A surface crowded with aspartates and glutamates poses a chemical problem: carboxylates are well solvated, and a binder that covers them must make up for the water they lose. This site on the probable S-adenosyl-L-methionine-binding protein VNG_1115H, from Halobacterium salinarum, was such a surface, with a few nonpolar side chains scattered across its strands and loops.

Target sequence: MYATPIGYADTRFETAADAPRQGVETPYAANVQVYESFRGGLVGLEPDDRVVVVWWADDADRDVLAVRDGDRGVFTTRSPARPNPVCITPCELLAVDAADGTLAIRGVDMAHGSPVLDLKPALD

The binder was an antibody Fv with a heavy chain (HC) and a light chain (LC), starting from this design: VH: QVQLVQSGAEVKKPGASVKVSCKAFGYTFTGVLIHWVRQAPGQGLEWVGWIRPSDGKTRYAQKFQGRVTMTRDTSISTAYMELSRLRSDDTAVYYCARPSYGRSLSGFLYWGQGTMVTVSS VL: DIQMTQSPSSVSASVGDRVTIACQASQSIIPGLNWYQQRPGKAPQLLIYKASNLQSGVPSRFSGSGSGTDFTLTINSLQPEDFATYYCQQSQEAPYTFGGGTKLEIK

This is the structural model for those sequences.
Amino acid sequence: MYATPIGYADTRFETAADAPRQGVETPYAANVQVYESFRGGLVGLEPDDRVVVVWWADDADRDVLAVRDGDRGVFTTRSPARPNPVCITPCELLAVDAADGTLAIRGVDMAHGSPVLDLKPALD
Amino acid sequence: QVQLVQSGAEVKKPGASVKVSCKAFGYTFTGVLIHWVRQAPGQGLEWVGWIRPSDGKTRYAQKFQGRVTMTRDTSISTAYMELSRLRSDDTAVYYCARPSYGRSLSGFLYWGQGTMVTVSS
Amino acid sequence: DIQMTQSPSSVSASVGDRVTIACQASQSIIPGLNWYQQRPGKAPQLLIYKASNLQSGVPSRFSGSGSGTDFTLTINSLQPEDFATYYCQQSQEAPYTFGGGTKLEIK
Repeated sequence: MYATPIGYADTRFETAADAPRQGVETPYAANVQVYESFRGGLVGLEPDDRVVVVWWADDADRDVLAVRDGDRGVFTTRSPARPNPVCITPCELLAVDAADGTLAIRGVDMAHGSPVLDLKPALD
Repeated sequence: QVQLVQSGAEVKKPGASVKVSCKAFGYTFTGVLIHWVRQAPGQGLEWVGWIRPSDGKTRYAQKFQGRVTMTRDTSISTAYMELSRLRSDDTAVYYCARPSYGRSLSGFLYWGQGTMVTVSS
Repeated sequence: DIQMTQSPSSVSASVGDRVTIACQASQSIIPGLNWYQQRPGKAPQLLIYKASNLQSGVPSRFSGSGSGTDFTLTINSLQPEDFATYYCQQSQEAPYTFGGGTKLEIK
């Protein structure tokens, strides 16, 4: 099974270490760039929409099953260091250009260039 | 053809309210935000806020919070901006404007003709 | 809020001249920087969107450049119809602030 990225994150964070732990803690602005073949999926997105960015943590250690010196399993956490580093980040949509595939968002917590796998409306 | 047609000029006294209309033609009214921008005589452009016609959600510039109310009537494809407790420095041309469909990052392609609101005693 | 500083506030030029107008944002606005032309008594008209994209129907003598915080509108070979006021505007996030304007006058 393969997930094809629909785009990438264009953030100010050069590496994962530069990014905040959670996007809600520090509401940094960035862009998501969506590849041409997926841009039809952006129709109807508007400023002030709440969107969830689903992304892949490329640099994560994928051999982690335990955390806190073995006291807890990784699935009790949101750590990107896990067998499949699929991450979810709720963001605010600030602006959009659906034809060019650009979403201006706030609340990001991923490194620049991180693959974006999916976008979903936020359930409140 | 996309067109935004605004109501006519208004002369008001300080303390009064004004309601400007913006009727939309040639596109699906509920599919695009309507923005309001004003321009005092001899001055620059100032963003007032937007309304989302599909559900009526609004966002206002902080300067106007508490004095501006934006509404719409989807049955007649018309957006409204009401400004209350008018002062002489509210004298301006008020524009409605919208971006291209799905392209809010790309600025405002379509503008109404403007509505002059003069506030004088 | 993102502040937009536009310079110069006015410029006097002749037909055929090359004119540049600068716009500076108080924080990065990639790519949501737009340029408008406004003739007296008329609504603004979109010229350039997302820093460098020429709006359909706008003459090719207009061009935009820059990224991040520093942006430039260039008019090559100025024509009589280009004498107007020009505004930059950021559309990256609300409030969608405008620069103070640059009035371009015929010498």

Numbering runs sequentially along each chain rather than following an antibody scheme. Every structure and outcome below reflects a model's prediction of the interface, and none was measured in a lab.

## Round 1: HC G102W

The mutation HC G102W underperformed the starting design in silico by a wide margin. The glycine, in CDR-H3, had formed a backbone-to-backbone hydrogen bond with target A98. With tryptophan there, the complex could not be placed reliably. Backbone pairing brings two chains close, so there was probably no room for an indole, or the loop needed glycine's flexibility. The starting design remained the current lead.

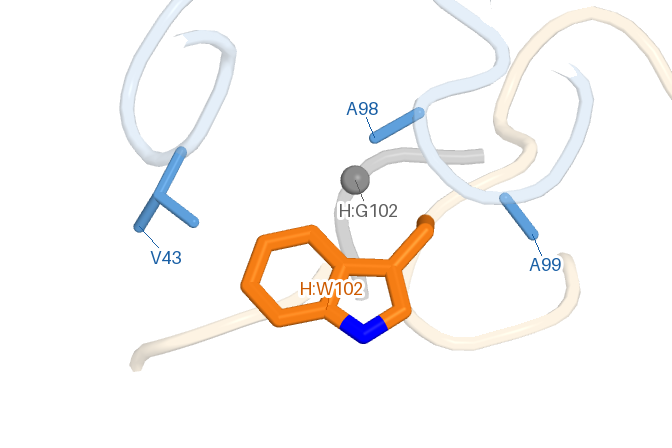
HC G102W, with the old side chain in gray, the new one in orange, and target V43, A98 and A99 in blue. In every panel, a dashed line is a polar contact in that particular model; the description keeps to bonds found in a majority of the models.

## Round 2: HC L33H and W50Y

Together, HC L33H and W50Y outperformed the current lead in silico, and both were carried forward. The leucine had rested against target P47, whereas histidine touched both target E46 and P47 and hydrogen-bonded to the P47 backbone. Tyrosine kept the tryptophan's contact with target D48 and added a hydrogen bond to it, and HC R52 also settled against that aspartate. Polar groups plausibly suited this acidic loop, though neither mutation could be credited alone.

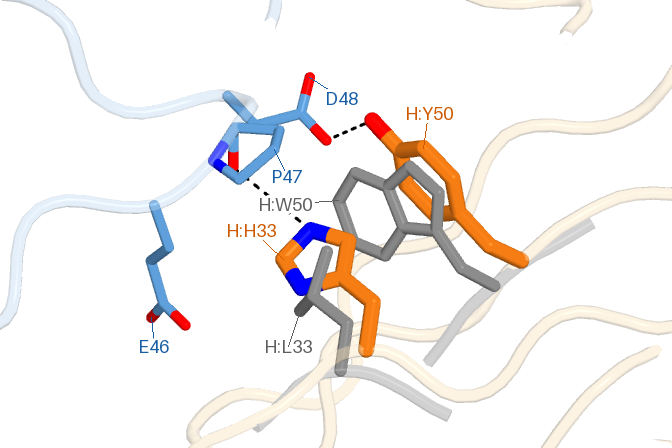
HC L33H and W50Y beside target E46, P47 and D48.

## Round 3: HC R59K and LC E93F

Pairing HC R59K with LC E93F gave a design that underperformed in silico and was dropped. Lysine retained the arginine's salt bridges to target D48 and E92, but no longer packed against D48 and sat near the positive charge of target R106. Phenylalanine kept the contact with target L94 and reached target A29, while giving up the glutamate's salt bridge to R106. Either mutation may have worsened the electrostatics around that arginine.

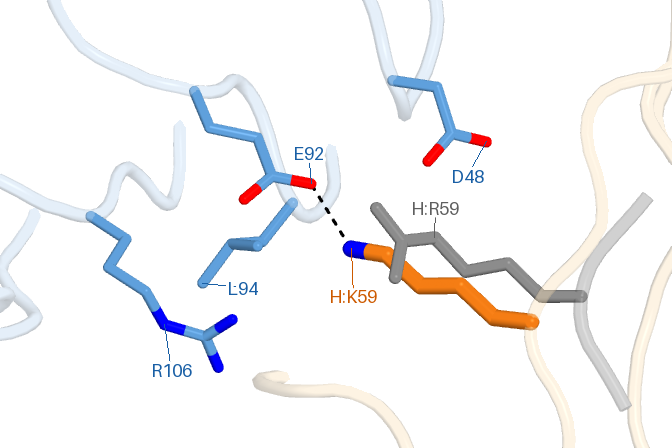
HC R59K with target D48, E92, L94 and R106.

## Round 4: HC R103N

HC R103N roughly matched the current lead in silico and was not adopted. Arginine had formed salt bridges with target D97 and D100; asparagine stayed against D97 and hydrogen-bonded to it. Elsewhere, HC S106 lost its hydrogen bond to target D97, while HC H33 and K57 gained bonds to target E46 and the D48 backbone, respectively. The charge appeared dispensable, perhaps because exposed salt bridges offer little net gain.

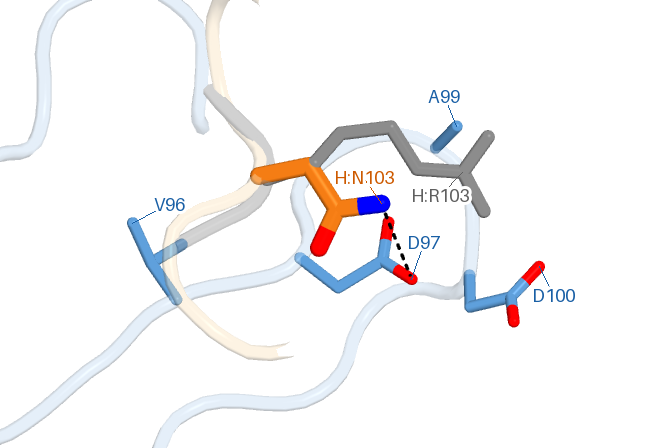
HC R103N near target V96, D97, A99 and D100.

## Round 5: HC S104F

With HC S104F, the design badly underperformed in silico, so serine stayed. It had hydrogen-bonded to the backbone of target V96 through both its main chain and its hydroxyl. Phenylalanine yielded no trustworthy model of the complex. The ring removed the hydroxyl and probably crowded the paired backbones apart.

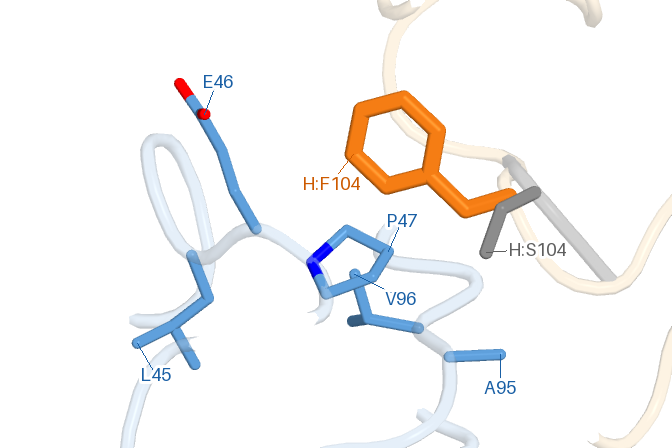
HC S104F among target L45, E46, P47, A95 and V96.

## Round 6: HC Y50W, HC S106A and LC E93F

The combination of HC Y50W, HC S106A and LC E93F underperformed in silico and was set aside. Each mutation removed a polar interaction: the tyrosine's hydrogen bond to target D48, the serine's to target D97, and the glutamate's salt bridge to target R106. HC R59 also ended up near the like-charged R106. Phenylalanine's added contact with target A29 evidently did not compensate, although the loss could not be apportioned.

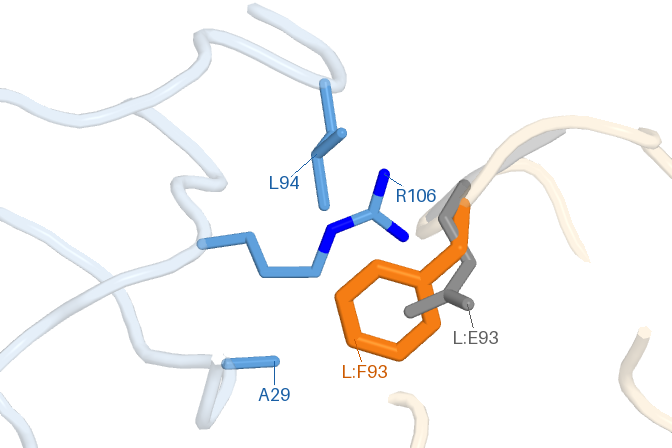
LC E93F with target A29, L94 and R106.

## Round 7: HC H33E

In silico, HC H33E came out about level with the current lead, which kept its histidine. Glutamate still touched target P47 but lost the hydrogen bond to its backbone and the contact with target E46. HC Y50 also let go of target D48, while HC K57 gained a bond to that residue's backbone. The contacts did not explain why an extra acid was tolerated here, but the result suggested that the hydrogen bonds gained in round 2 were not essential.

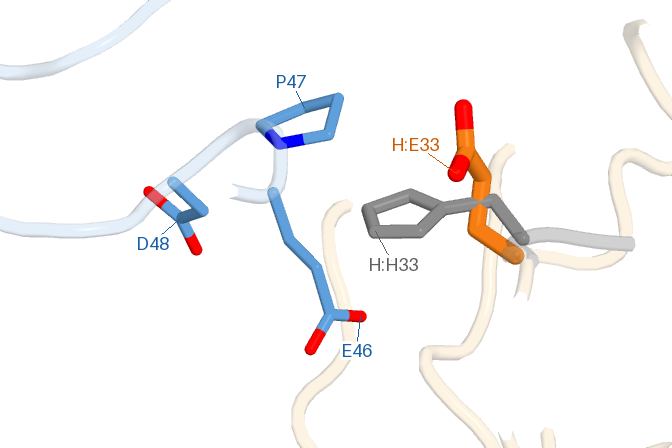
HC H33E next to target E46, P47 and D48.

## Round 8: LC I29Y

LC I29Y slightly outperformed the current lead in silico and was kept. Isoleucine had made no consistent contact, whereas tyrosine lay against target D10, T11, R12 and A29. Its backbone took over a hydrogen bond to target N31 from LC I30, and LC Q27 and Q92 gained bonds to the backbones of target A29 and A30, respectively. The longer, polar-tipped ring probably helped by extending the interface onto a partly charged patch.

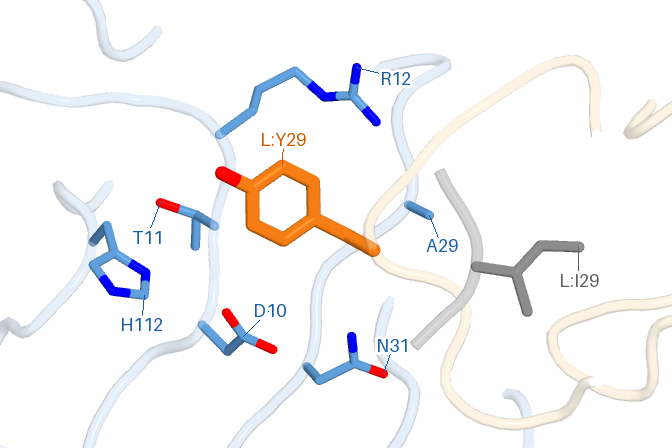
LC I29Y, with the old binder laid onto the new pose, near target D10, T11, R12, A29 and N31.

## Round 9: HC Y50W, LC P31T and LC E93I

A design carrying HC Y50W, LC P31T and LC E93I underperformed in silico and went no further. Tryptophan again lacked the hydrogen bond to target D48. Threonine exchanged the proline's packing against target N31 and T102 for a hydrogen bond to N31, and isoleucine touched target L94 but could not pair with target R106. Gains elsewhere included a salt bridge from HC K57 to target D48, but the lost interactions may have mattered more.

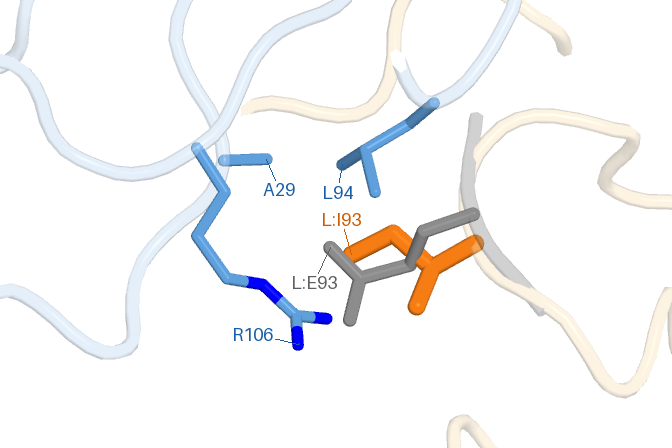
LC E93I beside target A29, L94 and R106.

## Round 10: LC N53R and E93I

LC N53R and E93I jointly underperformed in silico, leaving the current lead unchanged. Arginine formed a salt bridge to target D100, where asparagine had made no lasting contact. Isoleucine lay against target A29 and L94, but the bridge to target R106 vanished, as did HC H33's bond to the target P47 backbone. Replacing LC E93 with a hydrophobic residue had now accompanied four setbacks, making it the likely cause, though it had not been tested alone.

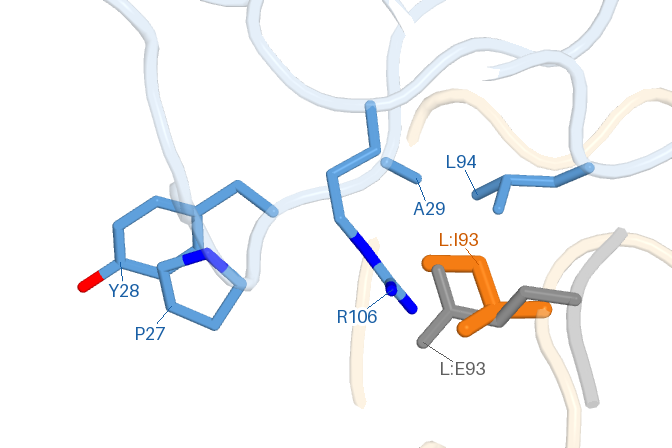
LC E93I with target P27, Y28, A29, L94 and R106.

## Round 11: LC Y96E

LC Y96E underperformed severely in silico and was discarded. The tyrosine had hydrogen-bonded to the backbone of target L94, and with glutamate the prediction settled on no convincing arrangement. Glutamate is shorter and normally cannot donate a hydrogen bond from its side chain. It may also have buried an unpaired charge against an already acidic target.

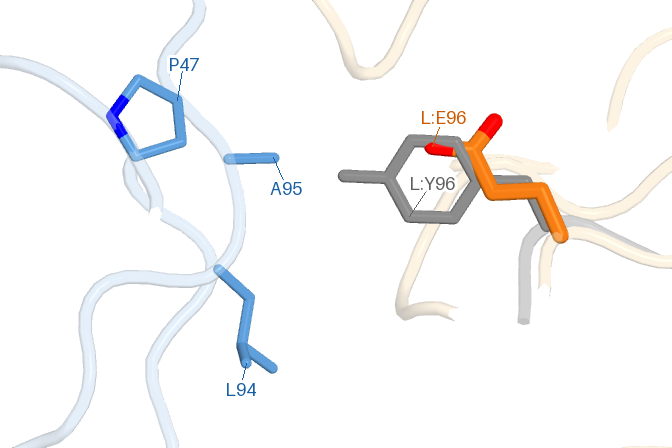
LC Y96E near target P47, L94 and A95.

## Round 12: HC T28D, HC Y101P and LC N53R

HC T28D, HC Y101P and LC N53R together outperformed the current lead in silico by a small margin, and all three were retained. HC position 28 had no stable contact before or after, and proline gave up the tyrosine's glancing contact with target V43 and G44. LC R53 again bridged to target D100, this time with LC E93 intact, while LC K50 stopped packing against target D97. The bridge was the visible gain, but proline might also have stiffened CDR-H3, and the contributions could not be separated.

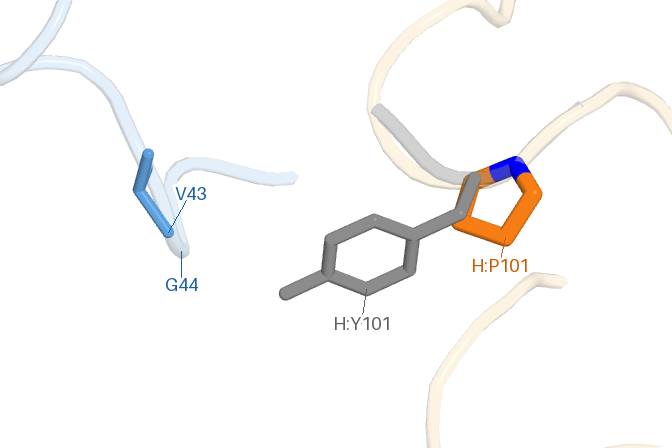
HC Y101P beside target V43 and G44.

## Round 13: HC H33F, HC S54K and LC S91N

Introducing HC H33F, HC S54K and LC S91N made the design underperform heavily in silico, and none was kept. Phenylalanine preserved the packing against target E46 and P47 but lost the hydrogen bond to the P47 backbone. Lysine turned a faint contact with E46 into a salt bridge, while HC R52 lost its hold on target E46 and P47. LC position 91 only grazed target A95 either way. Disturbance around the acidic loop was a plausible cause, though no single mutation could be blamed.

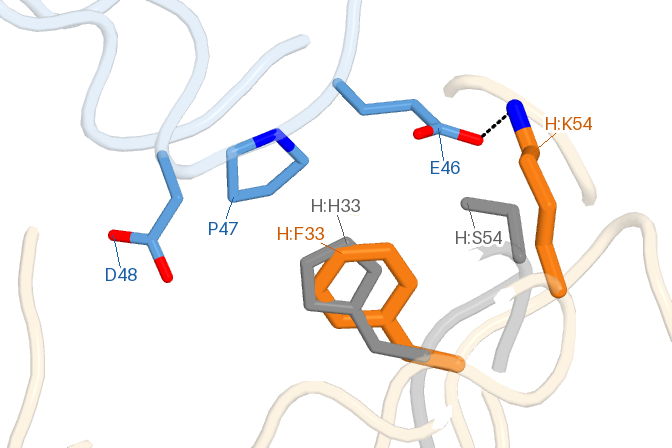
HC H33F and S54K with target E46, P47 and D48.

## Round 14: HC H33L and LC I30F

HC H33L with LC I30F greatly underperformed in silico, so the current lead stood. Leucine touched target E46 and P47 without the histidine's hydrogen bond, HC Y50 lost target D48, and HC R52 no longer packed against target E46. At LC position 30, isoleucine had brushed target A29, and phenylalanine found no regular partner. Since glutamate had been tolerated at HC position 33, polarity there may have mattered more than any particular bond, though the LC mutation could also have been responsible.

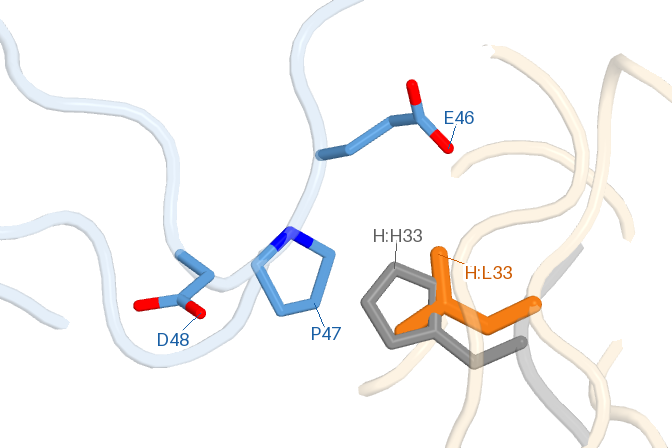
HC H33L alongside target E46, P47 and D48.

## What the predictions favored

The best design was the one from round 12: VH: QVQLVQSGAEVKKPGASVKVSCKAFGYDFTGVHIHWVRQAPGQGLEWVGYIRPSDGKTRYAQKFQGRVTMTRDTSISTAYMELSRLRSDDTAVYYCARPSPGRSLSGFLYWGQGTMVTVSS VL: DIQMTQSPSSVSASVGDRVTIACQASQSYIPGLNWYQQRPGKAPQLLIYKASRLQSGVPSRFSGSGSGTDFTLTINSLQPEDFATYYCQQSQEAPYTFGGGTKLEIK

It carried HC T28D, L33H, W50Y and Y101P, with LC I29Y and N53R. It far outperformed the starting design in silico, and its interface was predicted with confidence.

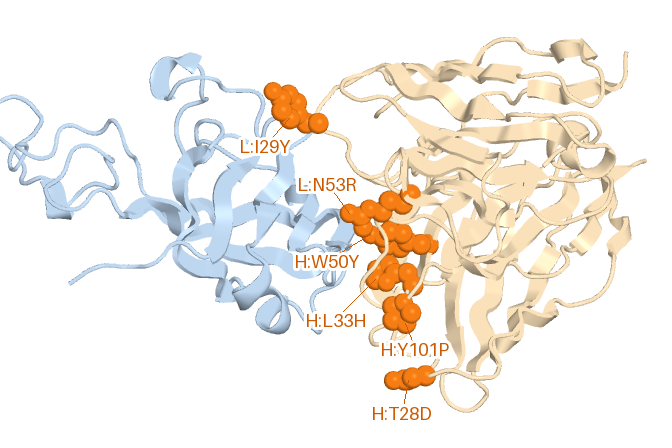
The whole final complex, with the target in pale blue, the binder in pale orange, and side chains that differ from the start as orange spheres.

At the center, the predictions favored a close fit to the target's backbone from L94 to A98. HC G102, HC S104, HC L105 and LC Y96 supplied the hydrogen bonds, with the leucine also covering target A95 to D97 and T102. The clearest things to avoid were bulky aromatics at HC positions 102 and 104 and an acid in place of LC Y96.

Around that center, they favored polar side chains matched to the local charge. HC H33 and Y50, supported by HC R52 and R59, faced the acidic stretch from target E46 to D49. LC K50 and R53 met target D100, while HC position 103 accepted a neutral amide. Despite the target's acidity, glutamate appeared preferable at LC position 93, opposite target R106, and a tyrosine at LC position 29 modestly helped at the rim. Hydrophobic replacements for HC H33 or LC E93 looked best avoided, although that evidence came only from combined mutations.